Mutating a minibinder against a pentacotripeptide-repeat protein

The target is the pentacotripeptide-repeat region of a PRORP domain-containing protein from Pentapetalae.

Target sequence: MKASGIKPTLNTYHPLISACKKDKIDLVEKILEDMSRLNLSPDRVVYNELIQCFVWHGDIQKANVLCSEMSNVGILPDKMTYNSLITGCLKEGNLHGAKDLFDDMIAKEVGPNDGTFNTLIEGHCKVKDFDGASVWYREMLKIGFLPSVAVCNELVSGLTDEGRVKEAEIICSEMSMKGVSETSHEDLLASPIK

Starting binder sequence: MSEEEELSEELELILEALESGKVSFGELFVMAVEIEEHAELQKRLRERLQKFKEKDPEFYNSFMELYNYYEEERKKAERQ

A model of the two together, with the target as the first chain:
Amino acid sequence: MKASGIKPTLNTYHPLISACKKDKIDLVEKILEDMSRLNLSPDRVVYNELIQCFVWHGDIQKANVLCSEMSNVGILPDKMTYNSLITGCLKEGNLHGAKDLFDDMIAKEVGPNDGTFNTLIEGHCKVKDFDGASVWYREMLKIGFLPSVAVCNELVSGLTDEGRVKEAEIICSEMSMKGVSETSHEDLLASPIK
Amino acid sequence: MSEEEELSEELELILEALESGKVSFGELFVMAVEIEEHAELQKRLRERLQKFKEKDPEFYNSFMELYNYYEEERKKAERQ
């Protein structure tokens, strides 16, 4: 039996998992084995980091299993949980699943944030569903959030590439009026026309 | 009474457990962080880890990769 005063806690493992989740999935698995050996049950932070890890690595089934485990032990999904699962659906091209998760998030009174909408807009852009991306963009503005510069540029660029220049110009104008970066806006539109 | 003497005793217990195969990543990591400001204890840890490398190179390489990655991220955050 160990006699040292060294007692790892969940706070020990939080930064380790966070540091490893994108690049070192084999170390994440070793960390989990270490926690289990020490009888440390995952908390909300650990579950959310693991879900993000498996979504990042494309194992959406594992992410869903972790969400079910999280719920089964009485830790209800939060904004971070839903945003990660929505990202997972969108990486699979499952637009319906992403919408269902958003609706469930609303039904459970887990309020979406700007990250929720940025994820939805970006995911629709990646599958070239610019109608869907525009609907989420409008919903985001209606609720009072502003899209990130990167998401705005992706939506504008996608619309422009499809010849939907008037729609792109309206979005650029709206974002300029709301103080989202004009430099990115002007660079995207000025080059091909002039 | 000395905090450094207490840490030195804890480090030796951890290093003995390491050499017998009974230490976890978490235990070793907490120890490494707690002695961070104690240069002599850090040197002792790294020397004993280097000797341990021949016994279990997978554990050594995994631990050093993890700890070095954590240190680099912490140093970046402190400068920012």

All structures and outcomes here are computed predictions, not measurements.

1. Leu66, in the binder's fourth helix, rests against target Leu16. Does Leu66→Phe damage the interface relative to the parent, meaning the best design so far? Result: Yes, predicted binding suffers. The mutant cannot be placed reliably on the target, perhaps because a rigid aromatic ring is too bulky here.

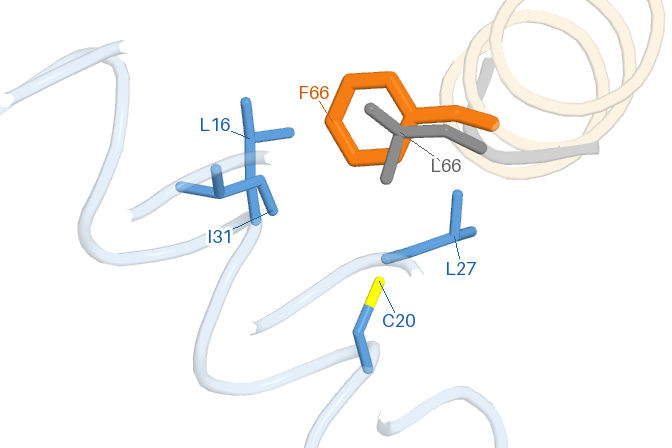
Leu66→Phe, with the old side chain gray, the new one orange, and target Leu16, Cys20, Leu27 and Ile31 blue. Dashes in these pictures mark polar contacts in a single prediction; a bond that most other predictions lack is treated as absent in the text.

2. Binder Gly26 hydrogen-bonds through its backbone to target Asp34, and Glu27 lies against target Ile6 and Pro8. Ser62 grazes target Leu27 and Lys30, while Val23 has no steady partner. True or false: Val23→Lys + Gly26→Ala + Glu27→Lys + Ser62→Ile would favor binding? Result: False; it is predicted to disfavor binding. No dependable binding geometry emerges. A methyl group at position 26 may crowd the close approach to the target, but no single mutation can be blamed.

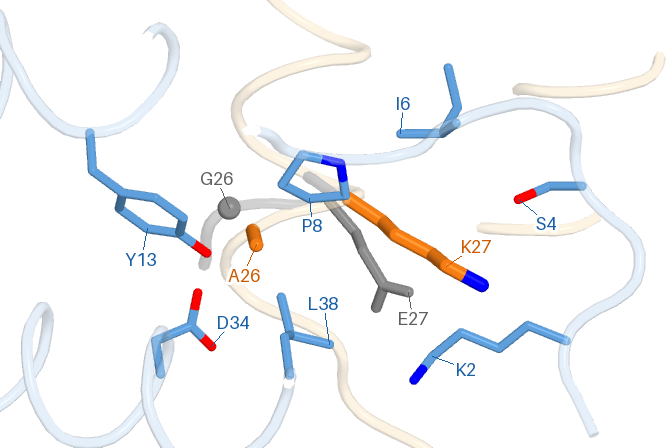
Gly26→Ala + Glu27→Lys on the parent's pose, with target Lys2, Ser4, Ile6, Pro8, Tyr13, Asp34 and Leu38.

3. Phe25, in the binder's second helix, touches target Lys30 and makes a backbone hydrogen bond to target Asp34. After Phe25→Gln, how well does the design bind? Result: Less well than the parent, by prediction. Its placement is uncertain. Glutamine offers the same backbone, so the likely cost is the loss of a nonpolar side chain.

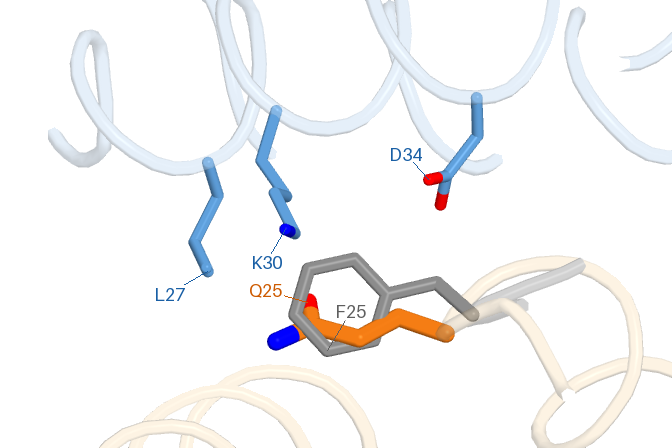
Phe25→Gln beside target Leu27, Lys30 and Asp34.

4. Binder Glu27 and Val30 both meet target Ile6, and also touch target Pro8 and Thr12 respectively. Glu34 only brushes that isoleucine, and Leu66 contacts target Leu16. Is the Glu27→Lys + Val30→Thr + Glu34→Lys + Leu66→Gln mutant predicted to bind more strongly? Result: No, it appears to bind more weakly. The modelled complex is too uncertain to show contacts. Polar groups at 30 and 66 plausibly suit their greasy surroundings poorly, though the charge reversals may also contribute.

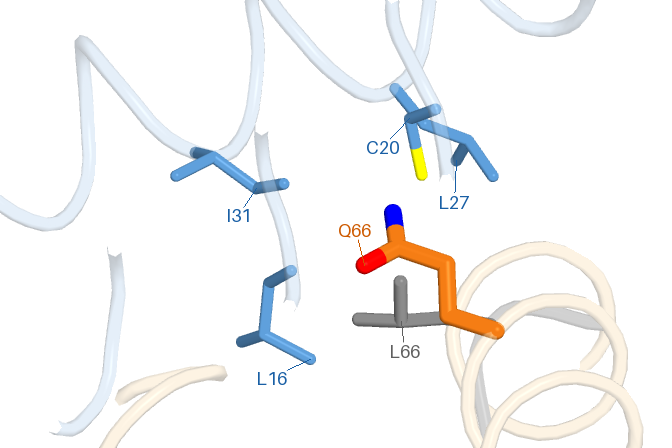
Leu66→Gln on the parent's pose, with target Leu16, Cys20, Leu27 and Ile31.

5. Lys22, in the loop before the binder's second helix, just reaches target Arg37. Does the Lys22→Pro mutant bind more tightly than the parent? Result: No, it is expected to bind less tightly. It finds no clear position on the target. So faint a contact hardly explains this; proline may instead distort the loop by restricting its backbone.

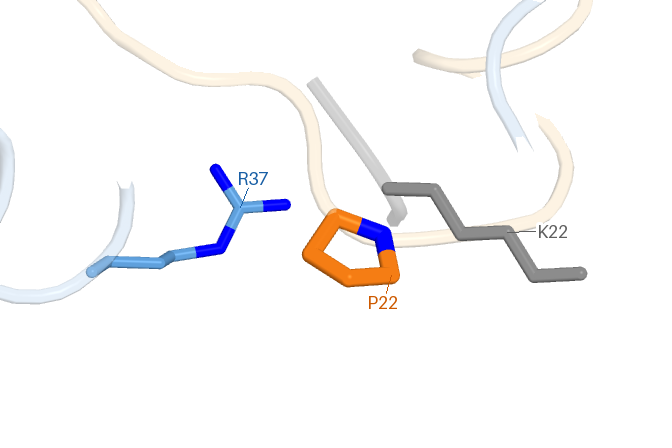
Lys22→Pro on the parent's pose, with target Arg37.

6. Binder Leu13 touches target Ser4, Phe29 target Leu16, Val30 target Ile6 and Thr12, and Tyr69 target Ala19. Does Leu13→His + Phe29→Lys + Val30→Lys + Tyr69→Asn harm the interface? Result: Yes, modelled binding suffers. The chains settle into no trustworthy arrangement. Burying charged lysines against leucine and isoleucine would be costly, although the mutations' effects cannot be separated.

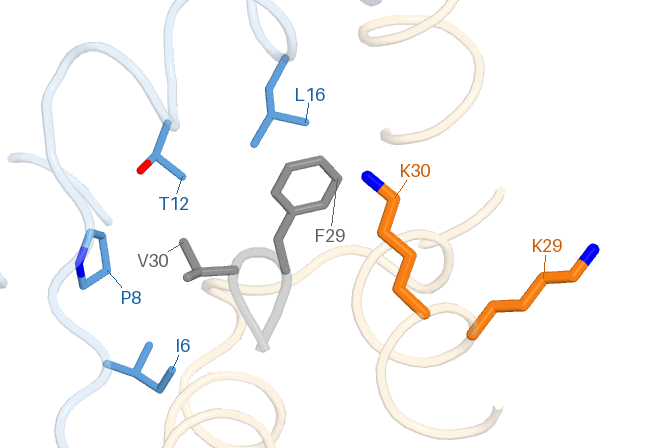
Phe29→Lys + Val30→Lys on the parent's pose, with target Ile6, Pro8, Thr12 and Leu16.

7. Glu73, in the binder's fourth helix, has no consistent contact with the target. True or false: Glu73→Lys would favor binding? Result: False; predicted binding is about unchanged, and the starting design remains the parent. The lysine skims target Ala19, and binder Tyr69 picks up target Cys20 and Asp23, apparently to little effect.

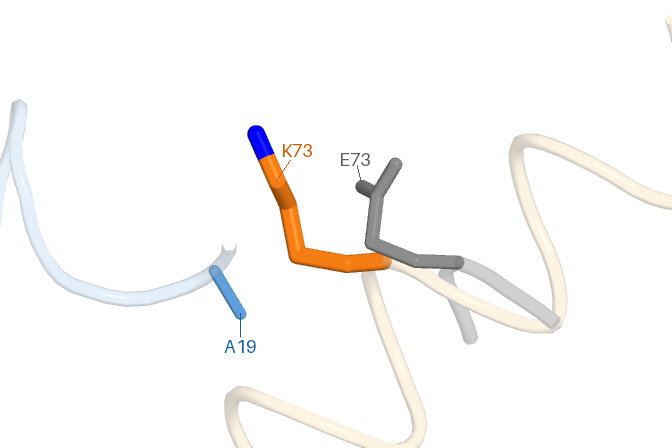
Glu73→Lys near target Ala19.

8. Binder Ser62 makes only glancing contact with target Leu27 and Lys30. How well does the design bind after Ser62→Thr? Result: Better than before, by prediction, and this mutant becomes the parent. Threonine sits against both target residues and hydrogen-bonds to Lys30. Its extra methyl group probably fills space that serine leaves empty, while it keeps a hydroxyl for the polar partner.

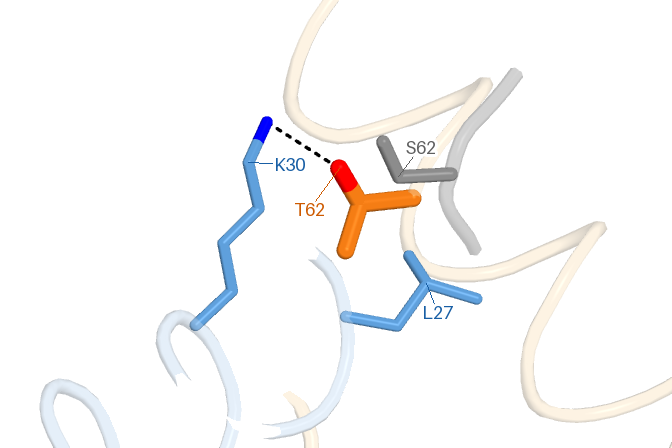
Ser62→Thr with target Leu27 and Lys30.

9. In this parent, Glu27 meets target Ile6 and Pro8, Phe29 covers target Thr12 and Leu16, and Leu66 lies against target Leu27 and Ile31. Binder Glu10 has no steady contact. Is the Glu10→Arg + Glu27→Leu + Phe29→Ala + Leu66→Lys mutant predicted to bind more strongly? Result: No, it appears to bind far more weakly. No reliable complex is obtained. Removing the ring at 29 and putting a charge at 66 may together dismantle the hydrophobic center of the interface.

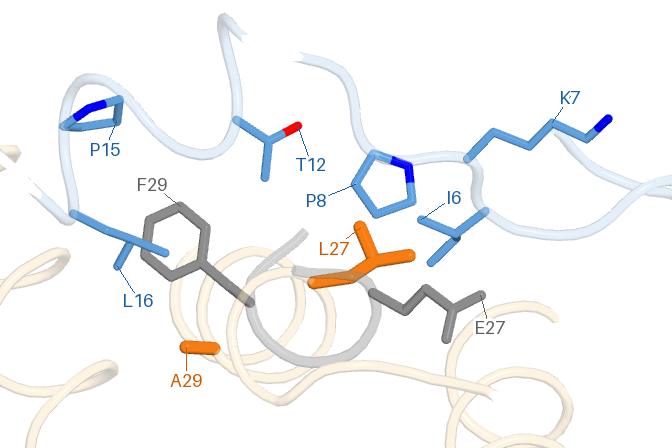
Glu27→Leu + Phe29→Ala on the parent's pose, with target Ile6, Lys7, Pro8, Thr12, Pro15 and Leu16.

10. The parent's Phe25 touches target Asp34 and bonds to it through the backbone. Val30 contacts target Ile6 and Thr12, Leu66 target Leu27 and Ile31, and Tyr69 target Ala19. Does the Phe25→Leu + Val30→Ile + Leu66→Ile + Tyr69→Leu mutant bind more tightly than the parent? Result: Yes, far more tightly in the prediction, and all four mutations are carried forward. Leu25 preserves the interactions with target Asp34, Ile30 adds target Pro8, and Ile66 adds target Leu16 and Cys20. Leu69 lies against target Cys20 and Lys24 instead of Ala19. Elsewhere, binder Leu13 gains target Lys2, while Thr62 loses target Leu27. These aliphatic side chains probably fit the surface more closely, but the credit belongs to the set.

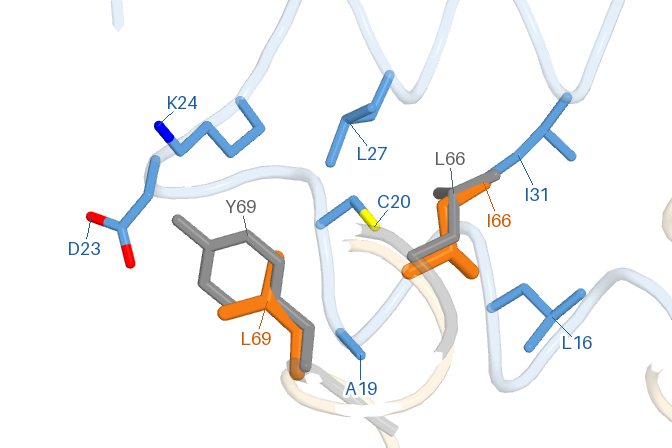
Leu66→Ile + Tyr69→Leu with target Leu16, Ala19, Cys20, Asp23, Lys24, Leu27 and Ile31.

11. Binder Glu73 now rests on target Ala19. Does Glu73→Lys damage the interface in this setting? Result: No, predicted binding benefits, and the mutant becomes the parent. Lys73 keeps that contact, while binder Leu69 shifts from target Lys24 to Asp23. Lysine's hydrocarbon stem can cover alanine, and its charge may suit the neighborhood of target Asp23, though no salt bridge appears. The same mutation is neutral in mutant 7, so its value seems to depend on the surrounding residues.

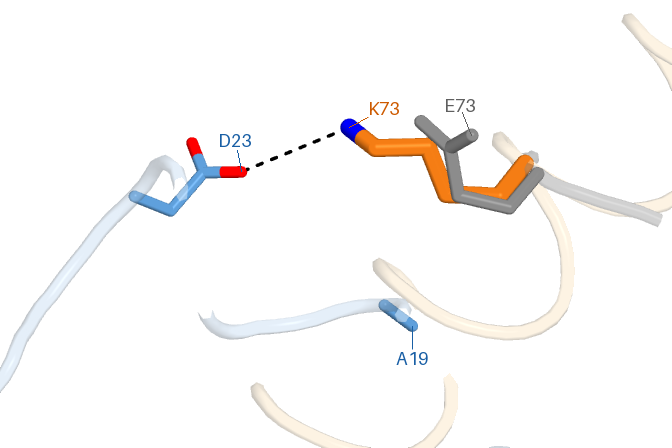
Glu73→Lys with target Ala19 and Asp23.

12. Binder Glu65 forms a salt bridge with target Lys24 and leans on target Leu27. True or false: Glu65→Gln would favor binding? Result: False; computed binding is essentially unaffected, and the parent stays. Glutamine hydrogen-bonds to the same lysine and still touches the leucine, suggesting that a neutral polar group can replace the charge.

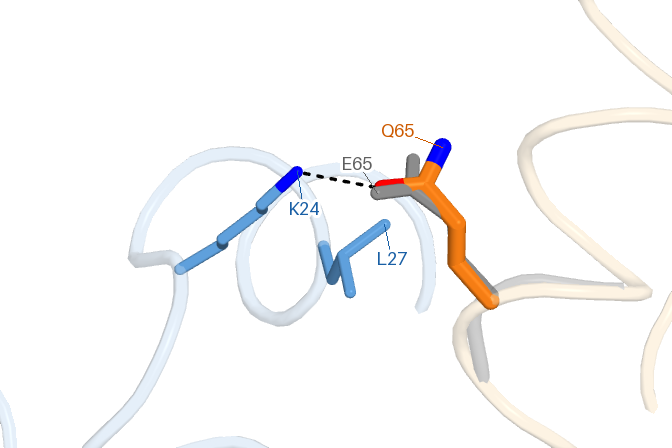
Glu65→Gln with target Lys24 and Leu27.

13. Ala32, in the binder's second helix, makes no lasting contact with the target. After Ala32→Ser, how well does the design bind? Result: About as well as before, by prediction, and alanine is kept. Serine also finds no target partner, which probably explains why its hydroxyl matters little.

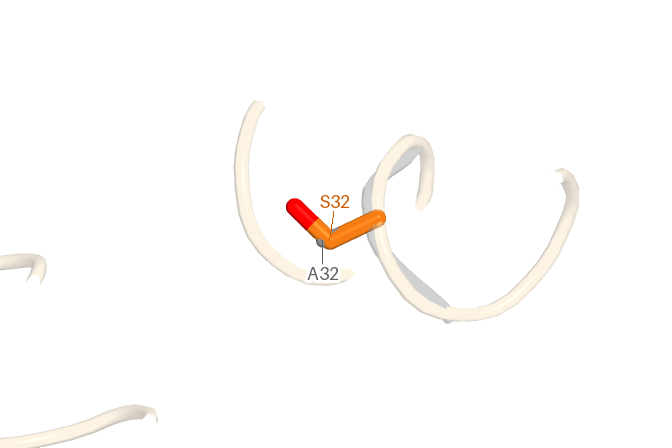
Ala32→Ser, with no target residue near enough to draw.

14. Arg79, near the binder's C-terminus, has no stable target contact. Is the Arg79→Asn mutant predicted to bind more strongly? Result: No, it appears comparable, and the parent is retained. Asparagine does not engage the target either. The backbone hydrogen bond from binder Gly26 to target Tyr13 disappears, a distant change that the local contacts do not explain.

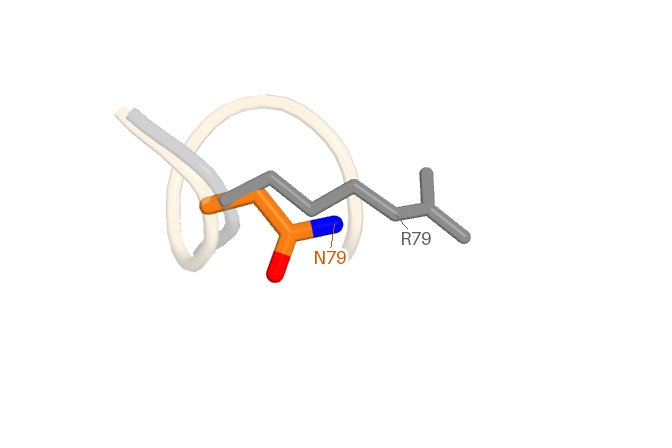
Arg79→Asn, with no target residue within drawing range.

15. Binder Leu13 touches target Lys2 and Ser4, and Leu25 meets target Asp34 through packing and a backbone hydrogen bond. Tyr70 lies on target Pro15, and Lys73 on target Ala19. Does the Leu13→Ile + Leu25→Thr + Tyr70→Lys + Lys73→Leu mutant bind more tightly than the parent? Result: No, it is predicted to bind far less tightly. Ile13 loses steady contact, Thr25 hydrogen-bonds to target Asp34 without packing against it, and Lys70 merely grazes target Leu16. Binder Gly26 loses its bond to target Tyr13, and Glu27 leaves target Ile6 and Pro8. Leu73 does spread over target Pro15, Leu16 and Ala19, and binder Leu69 gains the latter two. The losses apparently outweigh these gains, though no one mutation is isolated.

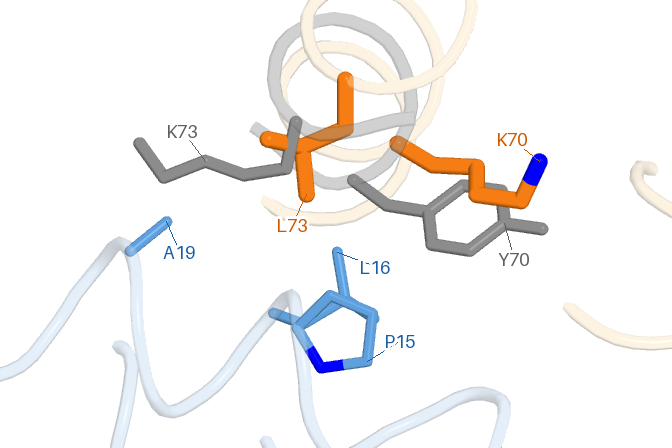
Lys73→Leu + Tyr70→Lys, with the parent laid onto the mutant's pose, beside target Pro15, Leu16 and Ala19.

The best design overall is mutant 11, carrying Phe25→Leu + Val30→Ile + Ser62→Thr + Leu66→Ile + Tyr69→Leu + Glu73→Lys. Its interface is modelled with confidence, and it is predicted to bind far better than the starting design.

Final binder sequence: MSEEEELSEELELILEALESGKVSLGELFIMAVEIEEHAELQKRLRERLQKFKEKDPEFYNTFMEIYNLYEEKRKKAERQ

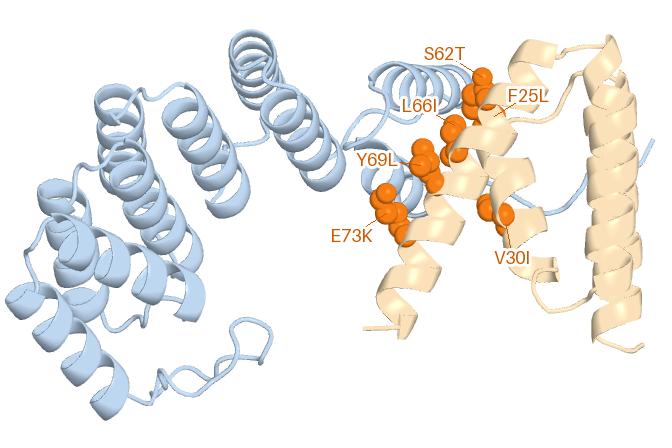
The final complex, with the target pale blue, the binder pale orange, and side chains that differ from the start as orange spheres.

For this target, the predictions favor a closely fitted hydrophobic face on the binder's second and fourth helices. Binder Phe29 and Ile30 together cover target Ile6, Pro8, Thr12 and Leu16. Binder Ile66 sits among target Leu16, Cys20, Leu27 and Ile31, with binder Leu69 alongside. Binder Leu13 and Ile14 cover the target's N-terminal loop, and Tyr70 covers target Pro15. A nonpolar residue at binder position 25, followed by glycine, appears to suit the backbone hydrogen bonds to target Asp34.

Around that center, the predictions favor threonine at binder position 62 beside target Lys30, and accept glutamate or glutamine at 65 beside target Lys24. They prefer lysine to glutamate at 73 once the nearby packing has changed. They disfavor phenylalanine at 66, glutamine at 25 and proline at 22. Polar or charged residues at 29, 30 and 66 also look best avoided, although that evidence comes only from combined mutations.